Q: What surface does the binder cover? The target is a CRISPR-associated protein from Eubacteriaceae, and the binder is a 65-residue minibinder.

Target: MSVFLNVSNHSSRQWSNKQRAEAEKYGKIVDIRFPPVPADISAEEVKKIAKRTFEVICQYDCSVVMLQGEFTLTYHLVNLLKQAGIRVVAACSDRQATEQVDEDGNSIKCSQFTFVQFREY

Starting binder: MMTEEEQREARRRRLQVLLRMARELIAEYKELAAQNGVDSEEYEEVRSRMYMMRANIFKLLRELQ

This is the structural model for those sequences.
């Protein structure tokens, strides 16, 4: 059975009902943590992580991957996924910035995000 | 919604990528074997990836028969 793979740092349990419903049109949602990308590794090491991650993704019968995380790994992994005929998408949300007052009277900025769509890379 | 032929073509594309990566992995393994000493962690990583790659490739080959 085909699945929707969530490759990101946020569990699908944290998604809005709208986002989960959109993903479920493709199949059951499976969460895979976006691999850690230490700041001090080389570009070649990032490419190796992308290859290993692609190999893990291929163990699933998936046609769609949502991929959101560190930019340099994302670039290489998107290229591999597209070459393999796997649709790769990002969750697109509207951001609303608000200001609120905390318990101490300080002004703080808060962001609210509302899911709009999945967009292909 | 993908047709059966579109699904088979997607599997062929995935297979081609995996075969290319397998050739690259085998070449990496041969280079490691040619050096004096291979650290056991690096050797085990390559071996594990070879098993995973073989399993993925065989699954696709069966599906395309």
């Amino acid at each position: 059975m085909s699945v929707f793979l969530n490759v990101s740092n946020h569990s699908s349990r944290q998604w809005s009902n709208k986002q989960r419903a959109e993903a479920e049109k493709y199949g059951k949602i499976v969460d895979i943590r976006f691999p850690p990308v230490p700041a001090d590794i080389s570009a070649e090491e990032v490419k190796k992580i992308a290859k290993r991650t692609f190999e893990v993704i291929c163990q699933y019968d998936c046609s769609v991957v949502m991929l959101q995380g560190e930019f340099t790994l994302t670039y290489h992994l998107v290229n591999l996924l597209k070459q393999a005929g796997i649709r790769v998408v990002a969750a697109c949300s509207d951001r609303q910035a608000t200001e609120q007052v905390d318990e101490d009277g300080n002004s703080i900025k808060c962001s609210q995000f509302t899911f709009v769509q999945f967009r292909e890379y | 919604m993908m047709t059966e032929e579109e699904q088979r073509e997607a599997r062929r594309r995935r297979l081609q990528v995996l075969l290319r990566m397998a050739r690259e992995l085998i070449a990496e393994y041969k280079e490691l074997a040619a050096q004096n000493g291979v650290d056991s962690e690096e050797y085990e990583e390559v071996r594990s990836r070879m098993y995973m790659m073989r399993a993925n490739i065989f699954k696709l080959l069966r599906e395309l028969q």

A: Two binder helices lie across two target helices and their adjoining loops. The target offers a hydrophobic patch around F54, C58 and A84, bordered by charged K51, R52, E55 and D61. All structures and binding outcomes here come from computation, not measurement.

Q: How does M2L/V17F/M52K rank against the starting design, our reference? Binder M2 has no steady contact, V17 in the first helix touches target F54, Q83 and A84, and M52 in the second touches target E55 and Q59.

A: The reference is predicted to bind more strongly. F17 adds target L80, but K52 only grazes target Q59, and binder R13 loses its hydrogen bonds to the target backbone. Those losses may outweigh the added packing.

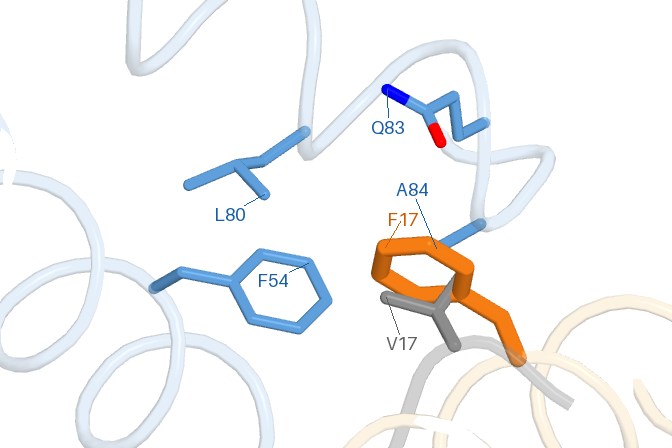
V17F beside target F54, L80, Q83 and A84, with the old side chain gray, the new one orange and target residues blue. Only one of the repeated predictions is pictured each time, with dashes for its possible hydrogen bonds; the discussion ignores those that don't recur across predictions.

Q: Does E45G/R49H hurt or help? On the binder's second helix, E45 and R49 form salt bridges with target R52 and E55, respectively.

A: It hurts predicted binding. G45 loses contact, while H49 touches both target residues and hydrogen-bonds to E55. That probably cannot replace the ion pairs.

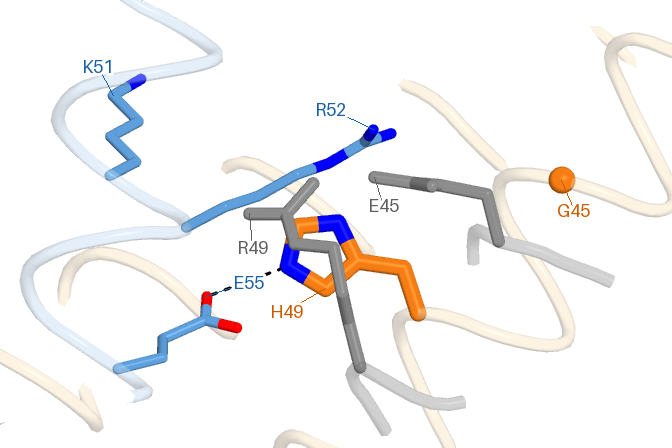
R49H and E45G near target K51, R52 and E55.

Q: Is R13Q/V17A expected to make the binder stick better? R13 hydrogen-bonds to the backbone of target K82 and Q83, and V17 rests on the hydrophobic patch.

A: No, predicted binding is far worse. There is no reliable pose to interpret, though shortening both side chains plausibly costs polar and hydrophobic contact together.

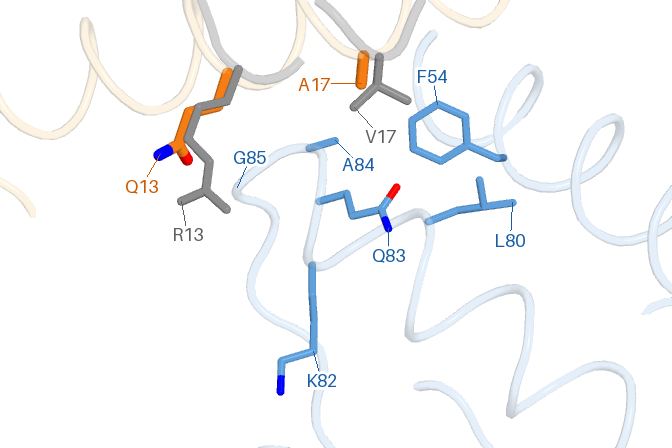
R13Q and V17A near target F54, K82, Q83 and A84.

Q: What does M21W/E24I do to computed affinity? In the first helix, M21 lies against target K51, F54 and E55, and E24 pairs with that lysine.

A: Predicted affinity is about unchanged. The binder shifts, placing W21 on target E55, C58 and Q59, and I24 on target K51 and F54. New packing may offset the loss of the salt bridge and of binder R13's hydrogen bonds.

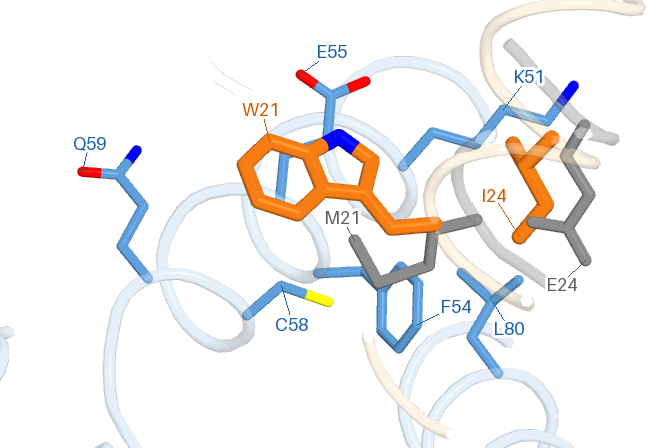
M21W and E24I near target K51, F54, E55 and C58, with the old binder laid onto the new pose.

Q: Which is predicted to bind more strongly, R14F/L18I/M52Y or the reference? R14 hydrogen-bonds to the backbone of target Y60 and C62, L18 touches target F54 and C58, and M52 meets target E55 and Q59.

A: The reference, by a wide predicted margin. The variant cannot be placed with confidence. Phenylalanine cannot supply arginine's side-chain hydrogen bonds, but any of these changes could contribute.

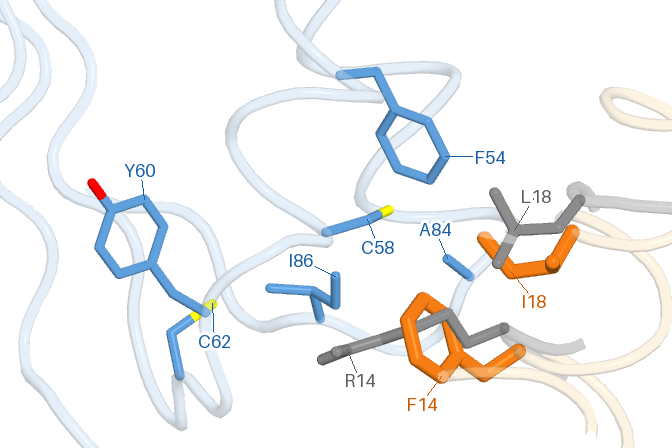
R14F and L18I near target F54, C58, Y60 and C62.

Q: Does R14K/E45A/N56H help or hurt? R14 holds the target loop, E45 pairs with target R52, and N56, in the second helix, touches target C58 and hydrogen-bonds to the backbone of E55.

A: Neither, in the prediction. K14 bonds to the backbone of target C58, H56 touches target Q59, and A45 makes no steady contact. Lysine may preserve enough of arginine's role, and the E45 salt bridge seems dispensable here.

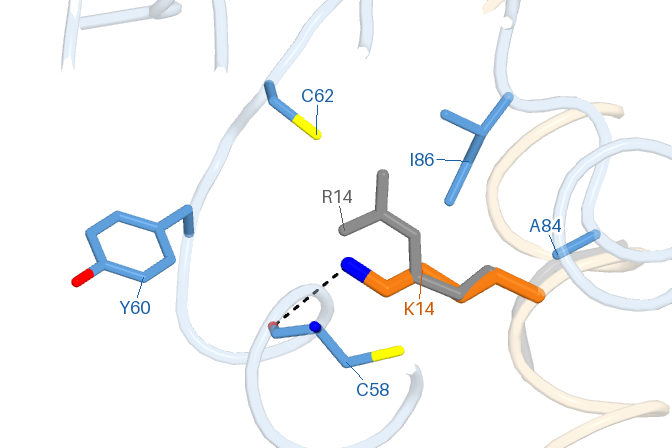
R14K near target C58, Y60, C62 and A84.

Q: Does V17F/M21W improve modelled binding? V17 and M21 sit a helical turn apart, both touching target F54.

A: Yes, predicted binding improves, and this becomes the reference. F17 keeps valine's partners, while W21 keeps methionine's, reaches target L80 and hydrogen-bonds to target E55. Binder K59 gains a bond to the backbone of target Q59, although R13 loses some contact. The rings probably cover the patch more fully together, since neither brings a gain in its earlier combination.

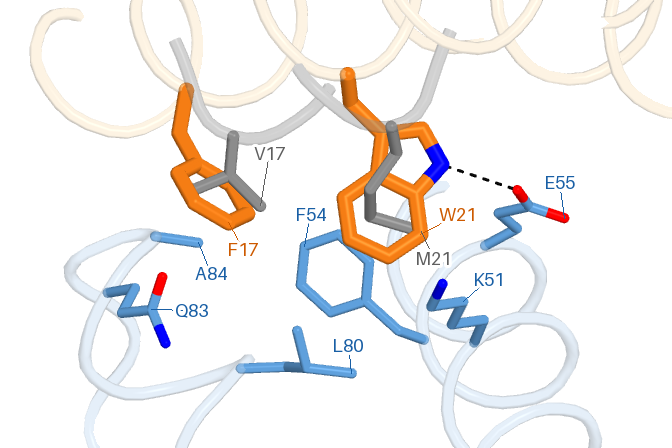
M21W and V17F near target F54, E55, L80 and A84.

Q: What happens to expected affinity with R13Q/L18F/A33G? R13 now rests on target G85, L18 touches target F54 and C58, and A33 has no steady contact.

A: Predicted affinity falls sharply. Q13 still touches G85 and G33 stays out of contact, but F18 keeps only C58. The ring may fit poorly, and glycine may weaken the first helix.

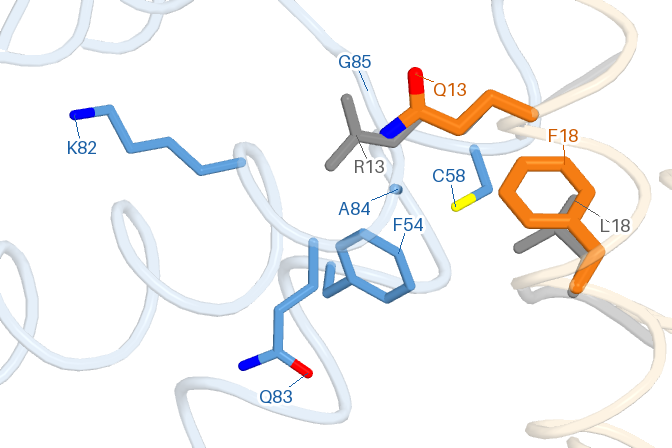
R13Q and L18F near target F54, C58 and G85.

Q: How does R14N/F17I rank? R14 now forms a salt bridge with target D61 and bonds to the backbone of C62, while F17 covers target F54, Q83 and A84.

A: The reference is predicted to be far stronger. N14 touches only target A84, binder I17 and L18 both lose target F54, and W21 loses its hydrogen bond. The shorter side chains appear to loosen the hold on both loop and patch.

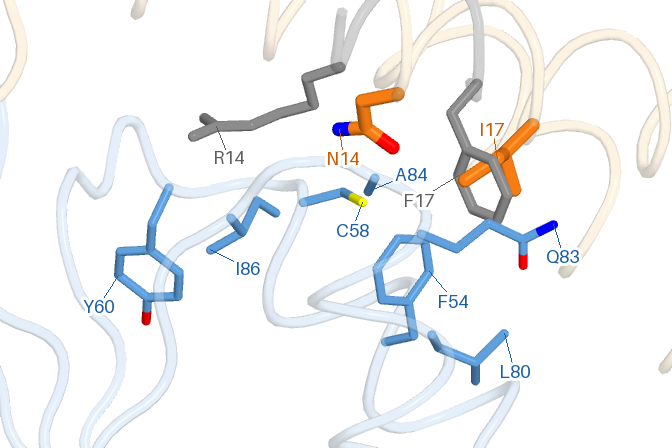
F17I and R14N near target F54, Q83, A84 and I86.

Q: Does R13D/R14M/K59L hurt or help? R13 touches target G85, R14 pairs with target D61, and binder K59 bonds to the backbone of target Q59.

A: It hurts greatly in the prediction, leaving no trustworthy pose. Removing so much positive charge near the target's acidic loop residue and backbone carbonyls is a plausible cause.

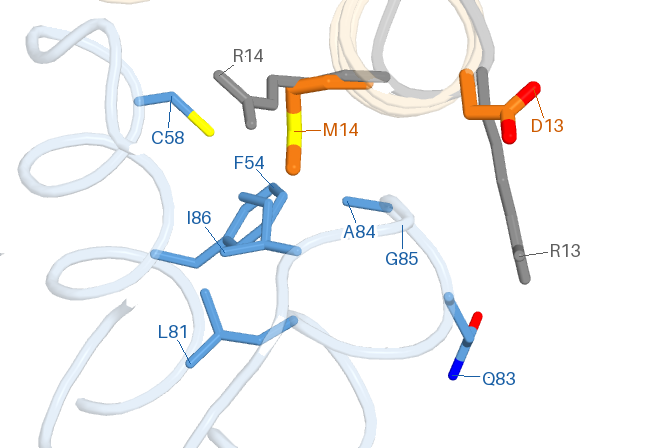
R14M and R13D near target C58, A84, G85 and I86, with the variant laid onto the earlier design's pose.

Q: Is L18F/K59M predicted to make it stick better? L18 sits on target F54 and C58, and K59 reaches the target backbone from the second helix.

A: No, computed binding is much worse. F18 again loses target F54, and M59 only brushes the target from C58 to D61. The repeated loss casts suspicion on L18F without isolating it.

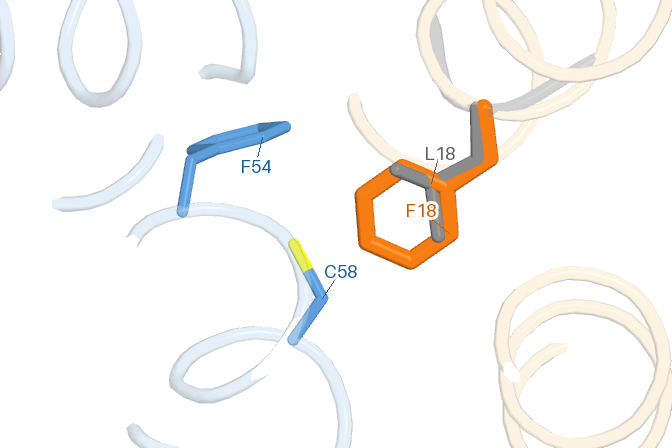
L18F beside target F54 and C58.

Q: What does R13Q/S48D/K59M do to modelled affinity? R13 touches target G85, S48 has no steady partner, and K59 has that backbone hydrogen bond.

A: It raises predicted affinity, and all three changes join the reference. Q13 touches target A84 and G85, M59 lies against target Y60 and D61, and D48 makes no steady contact. Binder E63 also stops pressing on target D61, though it stays close. Better packing at the edges may explain the gain, but no single change can take credit.

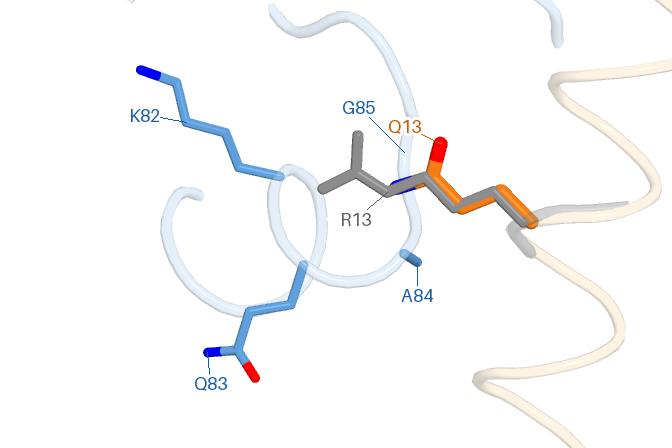
R13Q near target K82, Q83, A84 and G85.

Q: Which is expected to be stronger, A10L/E45W/N56H or this reference? A10 grazes target G85, E45 pairs with target R52, and N56 contacts target E55, C58 and Q59.

A: The reference is predicted to bind far more strongly. The variant's pose is too uncertain for contacts to explain why, though three larger side chains may be hard to accommodate.

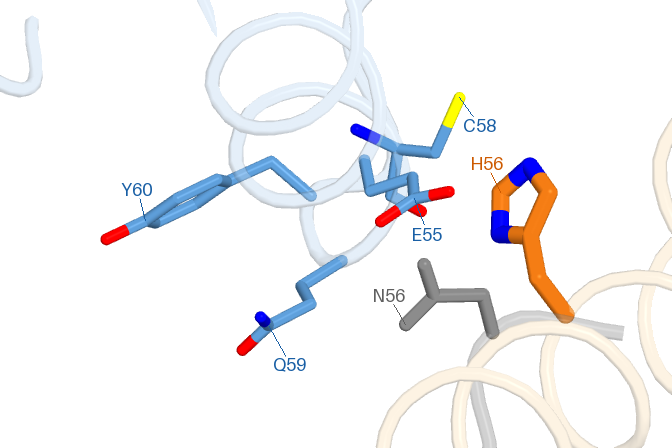
N56H near target E55, C58, Q59 and Y60.

Q: Does A10L/L18F help or hurt? A10 lies at the edge by target G85, and L18 lies on target F54 and C58.

A: It badly hurts predicted binding. L10 skims target A84 and G85, and F18 keeps both partners, but binder Q13 loses target A84 and binder M53 loses target E55. Every variant with L18F fares far worse, suggesting that the ring disturbs the fit even when it keeps its own contacts.

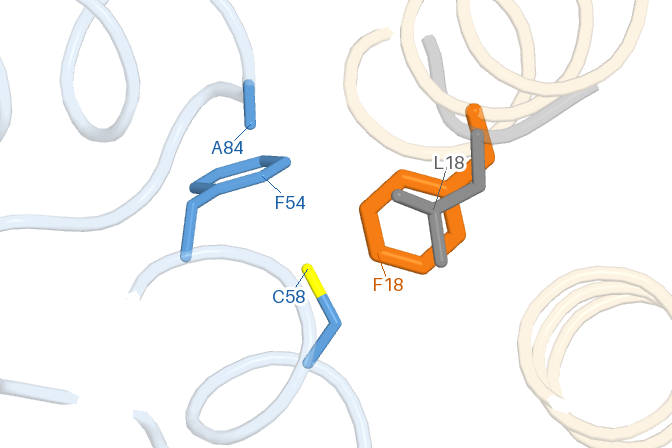
L18F beside target F54 and C58.

Q: Does M2L/R11L/N56S improve computed binding? In this reference, M2 touches target S63, R11 forms a salt bridge with target D61, and N56 bonds to the backbone of target E55.

A: No, predicted binding stays roughly level. L2 moves to target R87, L11 loses contact, and S56 bonds to the backbone of target C58. Binder Q13 gains a backbone bond to target Q83, perhaps helping offset the lost salt bridge.

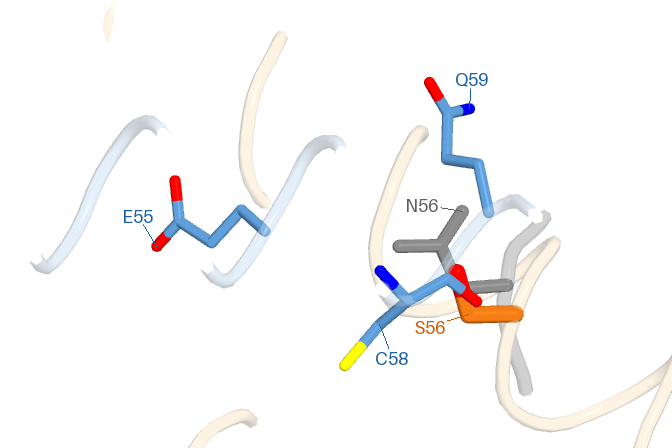
N56S near target E55, C58 and Q59.

Q: How does A10L/E63K affect predicted affinity? A10 just reaches target G85, and binder E63 puts a negative charge near target D61.

A: Expected affinity is essentially unchanged. L10 rests on G85 and K63 forms a salt bridge with D61, so the contacts don't explain the lack of gain. Tolerance of A10L here further implicates L18F in their earlier pairing.

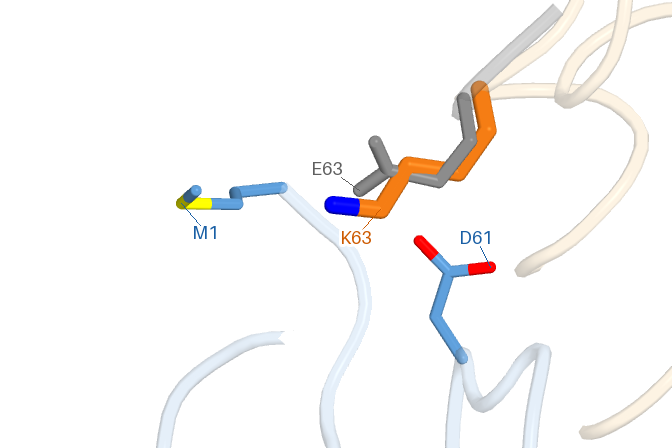
E63K near target M1 and D61.

Q: How does R11K/Q13Y/E45D rank? R11 pairs with target D61, Q13 touches target A84 and G85, and E45 pairs with target R52.

A: The reference is predicted to bind more strongly. Both salt bridges survive, and Y13 keeps its packing while bonding to the backbone of target Q83. These contacts don't account for the decline.

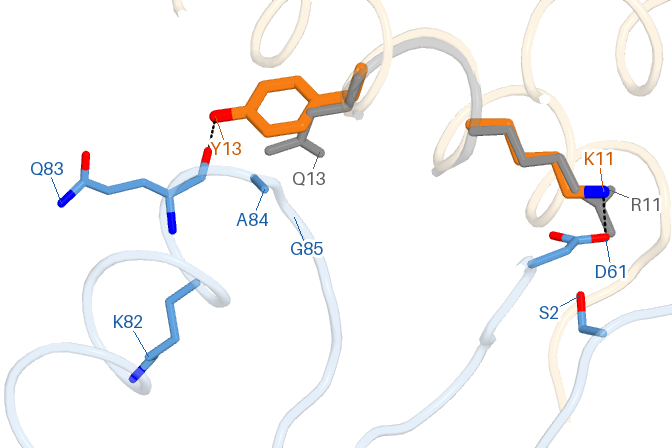
Q13Y and R11K near target D61, Q83, A84 and G85.

Q: Does M2S/F17D/R49E hurt or help? M2 touches target S63, F17 covers the hydrophobic patch, and R49 pairs with target E55.

A: It hurts severely in the prediction, with no dependable pose. D17 would put a charge against target F54, and E49 would face acidic E55, both probably unfavorable.

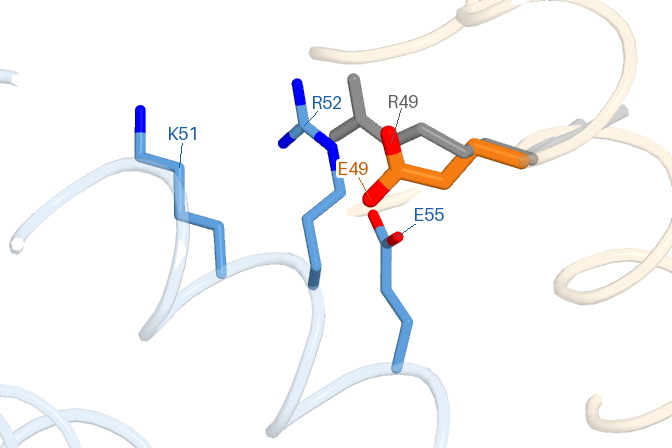
R49E near target K51, R52 and E55, with the variant laid onto the earlier design's pose.

Q: Which design comes out best overall?

A: The one carrying R13Q/V17F/M21W/S48D/K59M. It is predicted to bind far better than the start, with a confidently modelled interface.

Final binder: MMTEEEQREARRQRLQFLLRWARELIAEYKELAAQNGVDSEEYEEVRDRMYMMRANIFMLLRELQ

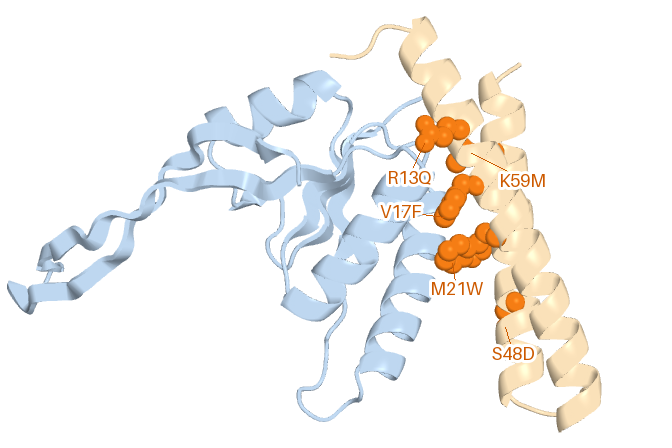
The final complex, with the target pale blue, the binder pale orange and side chains that differ from the start as orange spheres.

Q: What does this target want from a binder?

A: The predictions favor a hydrophobic face over target F54, C58, L80 and A84, made of aromatic binder residues at 17 and 21 with leucine at 18. They also favor a long, positive side chain at binder 14, where arginine holds target D61 and the neighboring backbone, and lysine appears tolerable in one combination.

On the second helix, the favored design pairs R49 with target E55, packs M52 and M53 against the same residue, and lays M59 on target Y60 and D61. A small hydrogen-bond donor, asparagine or serine, suits binder 56. Glutamine at 13 and methionine at 59 appear in both gains and losses, so their value seems to depend on the accompanying changes. Salt bridges from binder 11 and 63 appear to matter little.

Because the changes come in groups, these assignments are inferences. The predictions argue against phenylalanine at 18, a small or charged residue at 17, an uncharged residue at 14, and giving up the positive charge at 49.